Q: What surface of the target does this binder cover? The target is an EVE domain-containing protein from unclassified Candidatus Micrarchaeota, paired with a 67-residue minibinder.

Target sequence: MKPLNKRWMISFRKEKKMDDYLSVGEPLVQWLAARGEWHKIAARCTAIECLAIFKHAKRASKLYVVIRGKGGEHSNFTESLGELLLFADTVSSRDVLGLAFPADVKPLVVTQIKGMPNNWKRLSKLFNCSYLFFVQDDGQVEAHEWNKVLALKI

Starting binder: DDDDDDDDDEELNDDEEILWQFVAAYYRRLLILSNGDFDDDSFEFSESFLYRLKQLRRRFIRLIRSR

The predicted pose of the binder on its target:
């Protein structure tokens, strides 16, 4: 489907990213805050970005989480990883990175990760990619350490 | 300089190439949506875009091999 014009496409994508943040990002923000370790200090939602930034309660460390909602016509995993990699060289070596998705796309996401096992391990080492979150409709969060995701069963 | 173009295509192994493709695809979309003169339905790229993509690839290679 072709967009009617570039301005409409940008507006449509921006609305989608805002929906992703509201449905996945906000529940994650509240879930992390309730656990007391990570507290949101910023969020960015544009036509291309959906990102939440957290500060650690005890350390001079930040957590950057790229957020995607339910997929439309394209792979949200591929886009999320591209976003994360593009800004990863601008964050401090003490900072950590994560991805968040709705729980109902977990089988698709885990399948894609298992298709790139060497890269998945390497990302943890290169960029402190540390967390993968699956957020349920009721606001419950399934939190996984990046290095343990390859052992997950589909 | 007869080495310049060879450096532009510095070889990545298969795993590195996959990671690069994720970055390049996202960057292309970023440029299109911000202020690009590239149409999503077209395979044509401007000279400016190709130059920026080449510079990003060089930076990416430095990043993944320096860490």
């Amino acid at each position: 489907m072709k967009p009617l014009n570039k301005r409409w496409m940008i507006s449509f994508r921006k609305e989608k990213k805002m929906d992703d943040y509201l449905s996945v990002g906000e529940p994650l923000v509240q879930w992390l805050a309730a656990r007391g370790e990570w507290h949101k200090i910023a969020a960015r939602c544009t036509a291309i970005e959906c990102l939440a930034i957290f500060k650690h309660a005890k350390r001079a460390s930040k957590l950057y989480v790229v957020i995607r909602g339910k997929g439309g016509e394209h792979s949200n995993f591929t886009e999320s990883l591209g976003e994360l990699l593009l800004f990863a060289d601008t964050v401090s070596s003490r900072d950590v990175l994560g991805l968040a998705f709705p729980a109902d796309v977990k089988p698709l996401v885990v399948t894609q990760i298992k298709g790139m096992p060497n890269n998945w391990k390497r990302l943890s080492k290169l960029f402190n990619c540390s967390y993968l979150f699956f957020v349920q409709d009721d606001g419950q969060v399934e939190a996984h350490e990046w290095n343990k995701v390859l052992a997950l069963k589909i | 300089d007869d080495d310049d173009d060879d450096d532009d295509d510095e070889e990545l192994n298969d795993d590195e190439e996959i990671l690069w493709q994720f970055v390049a695809a996202y960057y292309r979309r970023l440029l299109i949506l911000s202020n690009g003169d590239f149409d999503d339905d077209s395979f044509e790229f401007s000279e400016s875009f190709l130059y920026r993509l080449k510079q990003l690839r060089r930076r990416f290679i430095r990043l993944i091999r320096s860490r």

A: It covers a mostly helical face, where the target's hydrophobic Ile48, Leu81, Leu85, Leu86 and Leu123 lie among charged residues such as Lys6, Glu79, Asp89 and Arg122. The binder's first helix makes most of the contacts, supported by its third. All structures and binding outcomes here come from computation, not measurement.

Q: What does the first step, Leu19→Arg in the binder's first helix, do?

A: It ranks worse than the start. Leu19 rests against target Leu85, Asn119 and Leu123, and with arginine no reliable binding pose emerges. A charge probably suits this largely greasy patch poorly.

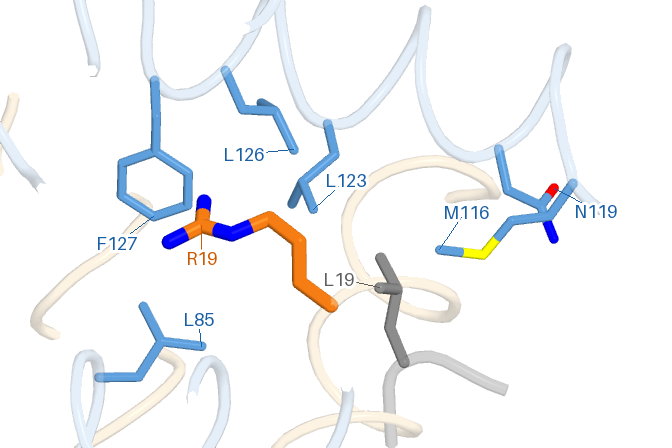
Leu19→Arg near target Leu85, Asn119 and Leu123, with the old side chain gray, the new one orange and target residues blue. Throughout, dashed lines are the polar contacts of just the one model drawn; the text counts only contacts that most of the models share.

Q: And Leu56→Asp, in the third helix?

A: That is predicted to bind worse, so the starting design stays. Leu56 contacts target Leu86, whereas the aspartate variant cannot be placed with confidence. A short, charged side chain is likely a poor partner for leucine.

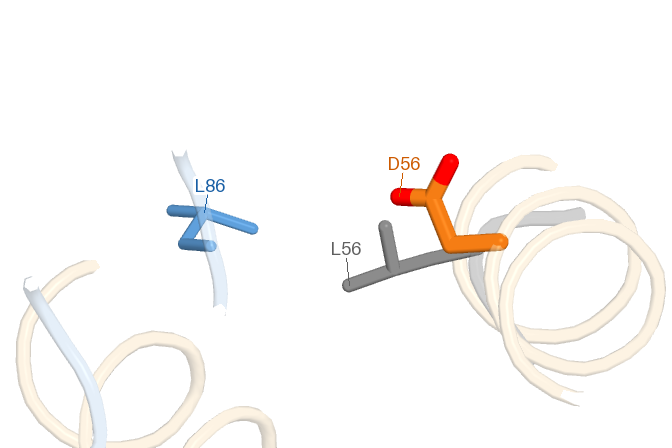
Leu56→Asp, overlaid on the earlier pose, beside target Leu86.

Q: What about Leu33→Val, Gly36→Pro and Leu56→Tyr together?

A: They rank better, giving a new best design so far. Position 33, in the first helix, trades target Arg13, Ala47 and Ile48 for Ile10. In the following loop, Pro36 loses glycine's backbone hydrogen bond to target Lys6, but binder Asn35 gains one. Tyr56 keeps the contact with target Leu86. No single edit can take the credit.

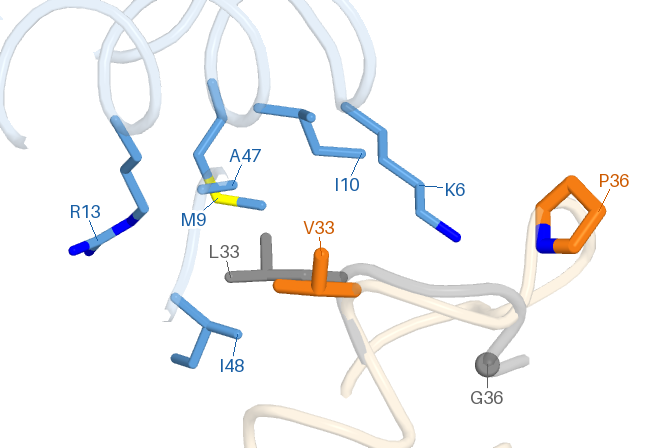
Leu33→Val and Gly36→Pro with target Lys6, Ile10, Arg13, Ala47 and Ile48.

Q: How does Asp15→Thr fare on that design?

A: It underperforms badly in silico and is dropped. Asp15, in the first helix, makes a backbone hydrogen bond to target Asn119. Threonine also bonds to Asn119 and touches target Arg122, so the contacts hardly explain the loss. Removing a negative charge near that arginine may matter.

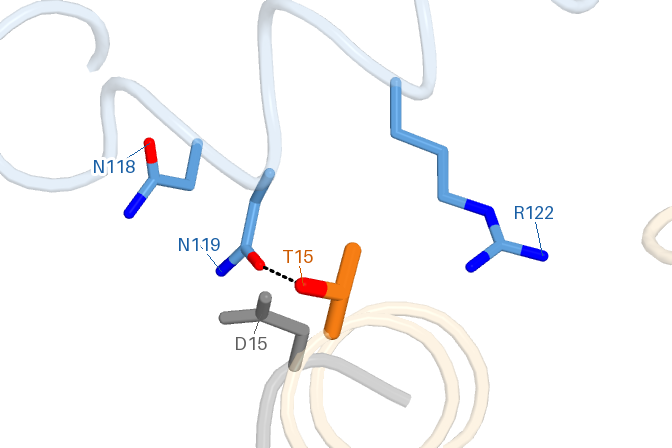
Asp15→Thr with target Asn118, Asn119 and Arg122.

Q: What happens with Leu63→Met, in the third helix?

A: The ranking is about the same, and leucine stays. Both side chains meet target Asp89 and Phe127, and methionine also reaches Ala88. Either hydrophobic residue seems adequate.

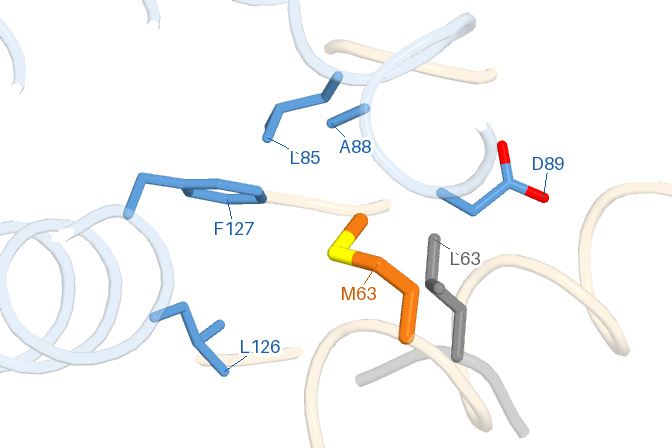
Leu63→Met with target Ala88, Asp89 and Phe127.

Q: And Arg59→Val, a turn away?

A: Predicted binding is essentially unchanged, so arginine remains. Its salt bridge to target Asp89 gives way to a glancing contact, which suggests that this charge pair is dispensable.

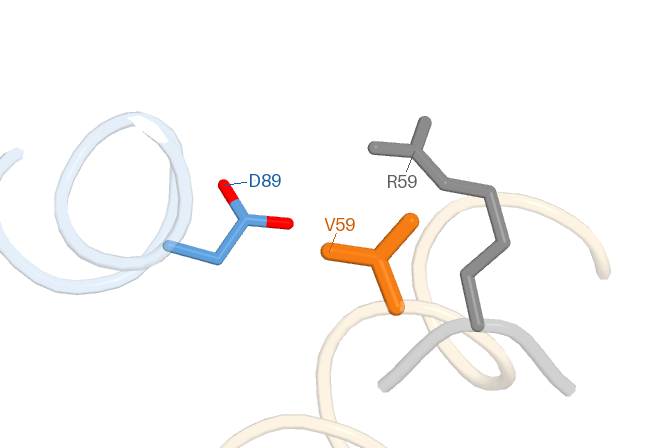
Arg59→Val beside target Asp89.

Q: The next step pairs Arg29→Lys with Arg52→Leu. How does it compare?

A: The pair is expected to enhance affinity, and both edits are carried forward. Lys29, in the first helix, preserves arginine's contact with target Ile48 and its salt bridge to Glu79. Position 52, in the third helix, has no lasting target contact before or after. The contacts leave this gain unexplained.

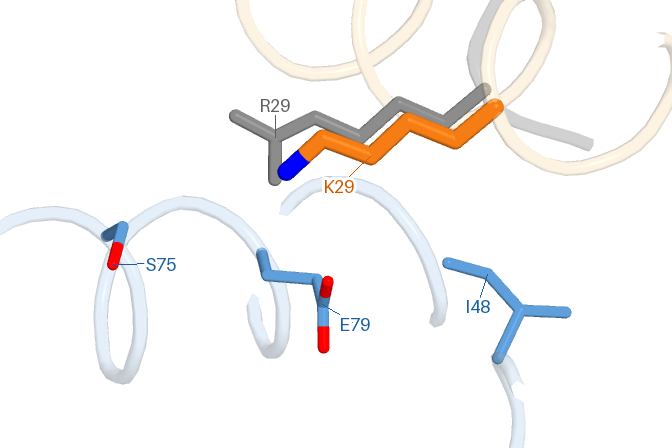
Arg29→Lys with target Ile48, Ser75 and Glu79.

Q: What does Ile18→Phe do in the first helix?

A: It ranks far worse than the best design so far. Isoleucine only grazes target Asn119, while phenylalanine lies against both Met116 and Asn119. More contact is no help here. The ring may be too bulky, though the contacts do not establish that.

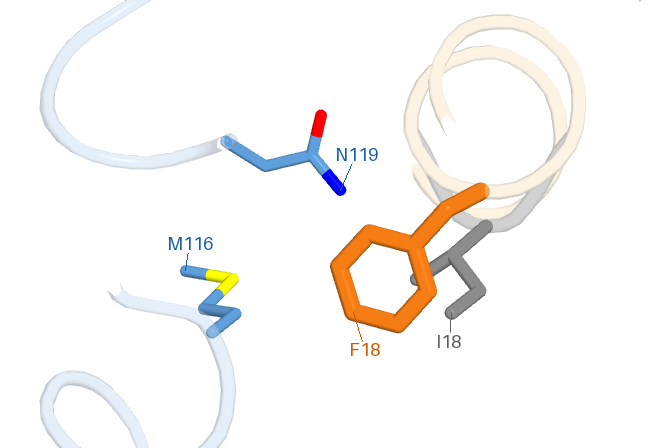
Ile18→Phe with target Met116 and Asn119.

Q: How about Phe22→Leu, Ile32→Met and Ile64→Glu?

A: This set is predicted to bind far worse, and has no dependable pose. Beforehand, Phe22 sits against target Thr78 and Leu81, Ile32 makes a backbone hydrogen bond to target Lys6, and Ile64 brushes target Arg122 and Leu126. Losing the aromatic ring is a plausible cause, but it is not isolated.

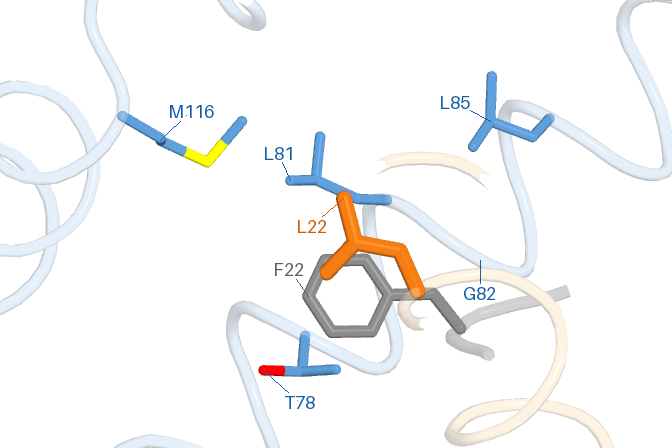
Phe22→Leu with target Thr78, Leu81, Gly82, Leu85 and Met116.

Q: And Val23→Ile with Tyr56→His and Leu63→His?

A: Together they are expected to reduce affinity sharply. Ile23 keeps target Leu85 but loses Leu86, which binder His56 still touches. His63 gives up target Ala88 and hydrogen-bonds to the backbone of target Leu126. Binder Glu16 also loses its salt bridge to target Arg122. Polar histidines may cover this hydrophobic surface less well, though any of the edits could contribute.

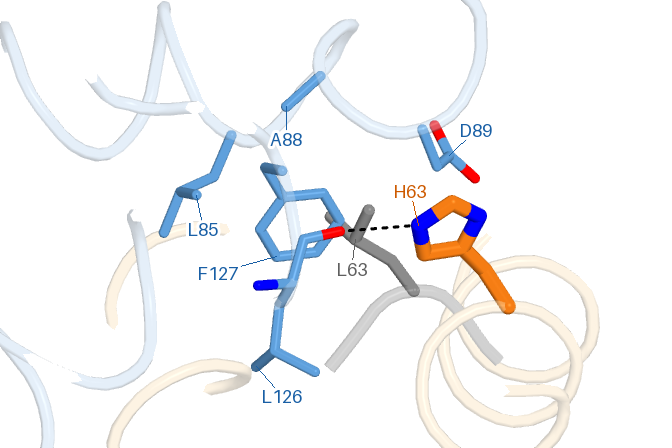
Leu63→His with target Ala88, Asp89, Leu126 and Phe127.

Q: What comes of Ile32→Lys and Pro36→Ala, where the first helix meets the loop?

A: They rank about level with the best design so far and are not kept. Lys32 loses the backbone hydrogen bond to target Lys6, and Ala36, like proline, only skims the target. Both positions appear tolerant.

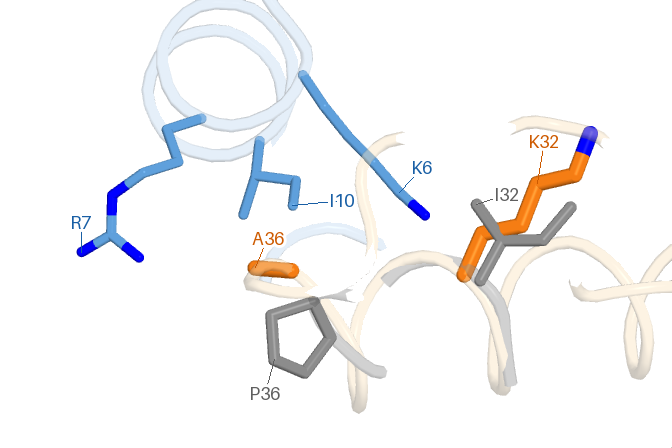
Ile32→Lys and Pro36→Ala with target Lys6, Arg7 and Ile10.

Q: What about Tyr26→Trp, midway along the first helix?

A: It ranks far worse. Tyrosine nestles among target Ile48, Glu79, Gly82, Glu83 and Leu86, and hydrogen-bonds to the Ile48 backbone. With tryptophan, the binder's placement becomes uncertain. The larger ring lacks the hydroxyl and probably cannot fit the same space.

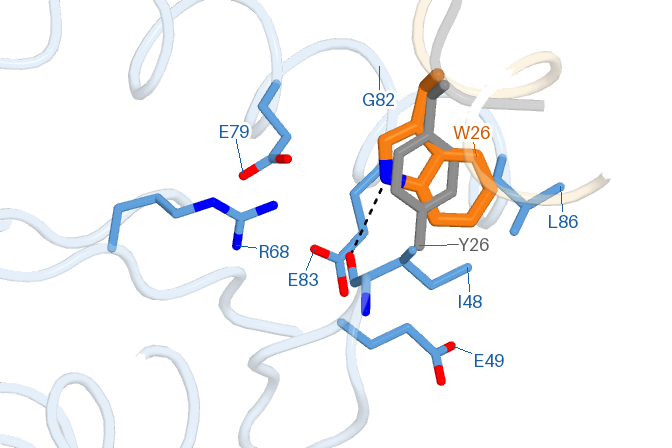
Tyr26→Trp with target Ile48, Glu79, Gly82, Glu83 and Leu86.

Q: How do Leu19→Ile and Asn35→Ala fare?

A: They underperform in silico, and the binder shifts. Position 19 moves from target Asn119 and Leu123 to Leu85, Leu126 and Phe127, while Ala35 loses the loop's backbone hydrogen bond to target Lys6. Isoleucine branches closer to the backbone, which might reseat the helix, but the two edits cannot be separated.

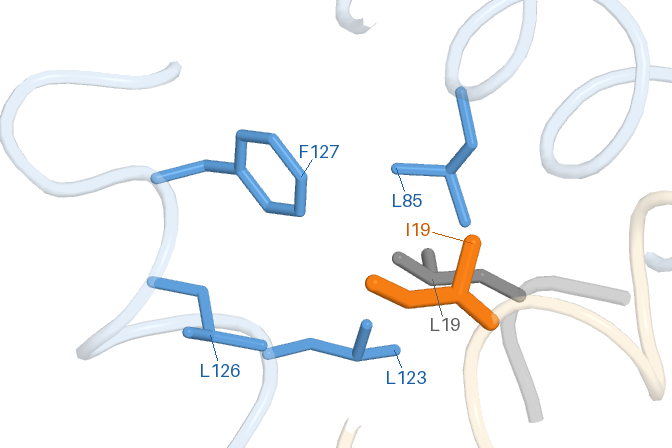
Leu19→Ile, with the old binder overlaid on the new pose, near target Leu85, Leu123, Leu126 and Phe127.

Q: And Phe38→Val, in the loop?

A: This is predicted to bind better and becomes the best design so far. Position 38 keeps its backbone hydrogen bond to target Lys6, and the new contacts appear around it. Binder Pro36 meets target Arg7, binder Asp37 forms a salt bridge with that arginine, and binder Asp40 bonds backbone to backbone with target Met1. A smaller side chain may let the loop settle closer.

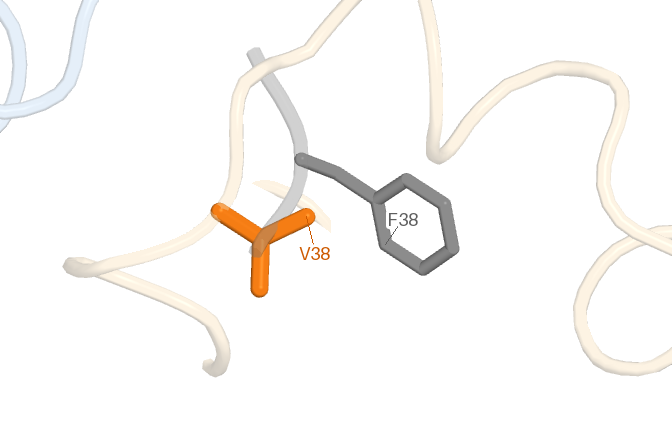
Phe38→Val, with no target residue near enough to be drawn.

Q: What does Asp15→Thr do with Val38 in place?

A: It ranks worse here too. Threonine replaces the backbone hydrogen bond to target Asn119 with bonds to Asn119 and Arg122, but binder Leu19 loses target Asn119, and binder Val33 loses target Ala47 and Ile48. The new bonds apparently do not repay the lost charge or packing.

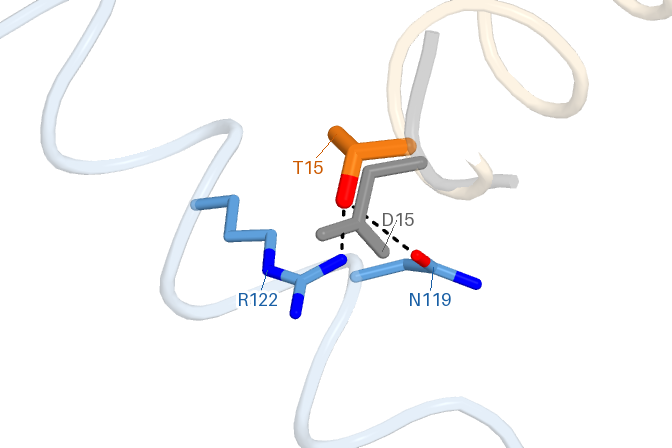
Asp15→Thr, with the old binder overlaid on the new pose, near target Asn119 and Arg122.

Q: What about Leu19→Ile with Leu30→Glu?

A: Expected affinity falls steeply, and no convincing pose remains. Leu19 otherwise contacts target Leu85, Asn119 and Leu123, while Leu30, further along the helix, covers target Ile48. Reshaping one hydrophobic contact and charging another could both do harm.

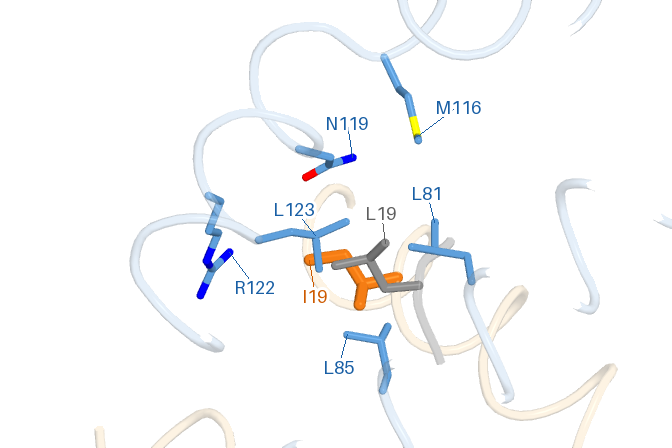
Leu19→Ile with target Leu81, Leu85, Asn119 and Leu123.

Q: And Asp15→Thr with Leu30→Glu?

A: That also ranks far worse. Without a trustworthy pose, the fate of the contacts with target Asn119 and Ile48 is unknown. Asp15→Thr alone costs less on this design, suggesting that glutamate beside the target's nonpolar Ile48 adds to the damage.

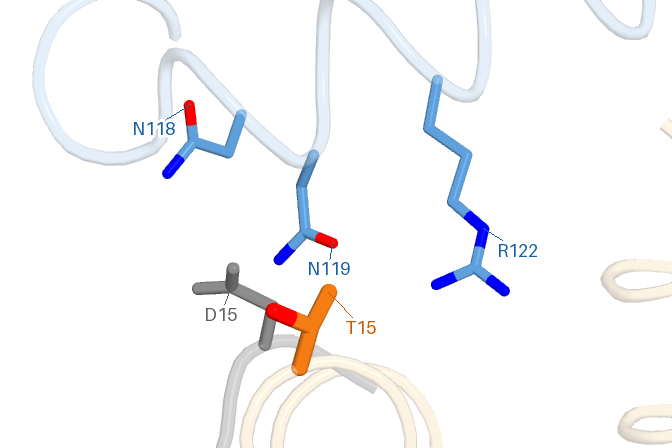
Asp15→Thr, overlaid on the earlier pose, with target Asn118, Asn119 and Arg122.

Q: How does a step combining Asp15→Thr, Leu19→Ile and Phe43→Ile turn out?

A: It is predicted to bind far worse, in a shifted pose. Thr15 and Ile19 both lose target Asn119, and binder Val38 loses its bond to target Lys6. Position 43, in the second helix, makes no persistent target contact either way. The disturbance seems to spread along the interface, with no single edit clearly responsible.

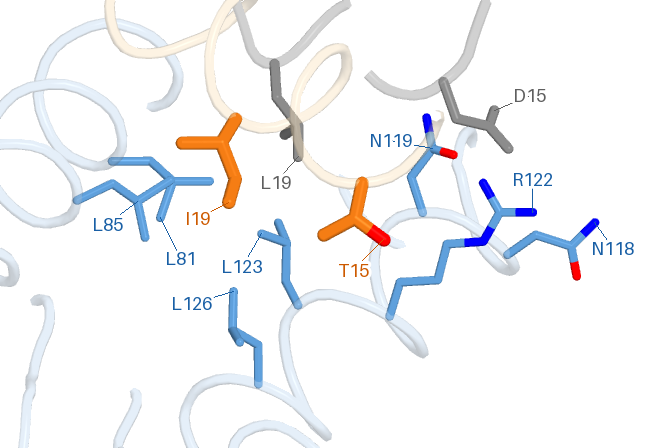
Leu19→Ile and Asp15→Thr with target Leu85, Asn119, Arg122, Leu123 and Leu126.

Q: Which design is best overall?

A: The one carrying Arg29→Lys, Leu33→Val, Gly36→Pro, Phe38→Val, Arg52→Leu and Leu56→Tyr. It ranks far better than the start, with a confidently predicted interface.

Its sequence: DDDDDDDDDEELNDDEEILWQFVAAYYRKLLIVSNPDVDDDSFEFSESFLYLLKQYRRRFIRLIRSR

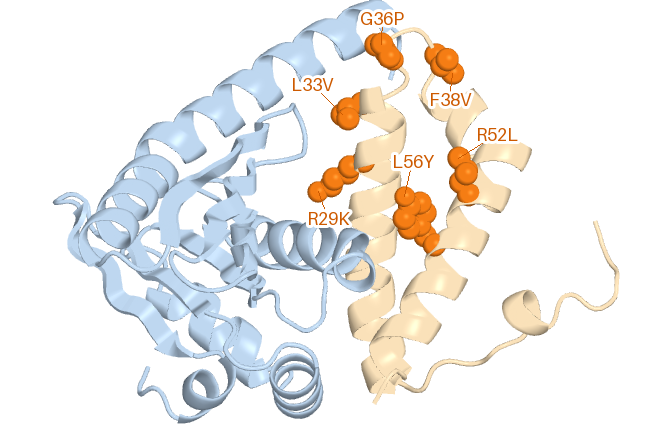
The final complex, with the target pale blue, the binder pale orange and side chains that differ from the start as orange spheres.

Q: So what does this target want from a binder?

A: The predictions favor a hydrophobic face on the binder's first helix: Leu19 against target Leu85 and Leu123, Phe22 against target Thr78 and Leu81, Leu30 over target Ile48, and Tyr26 bonding to that residue's backbone. Aspartate is preferred to threonine at binder position 15, near target Arg122. On the third helix, leucine or tyrosine suits position 56 and leucine or methionine suits 63, while the Arg59 salt bridge appears optional. In the loop, valine is favored over phenylalanine at 38, with nearby aspartates pairing with target Lys2, Lys6 and Arg7.

The predictions disfavor arginine at binder position 19, aspartate at 56 and probably glutamate at 30, all charges against hydrophobic surface. They also disfavor the extra bulk of phenylalanine at 18 or tryptophan at 26. Isoleucine at 19 is suspect, although it only appears alongside other edits.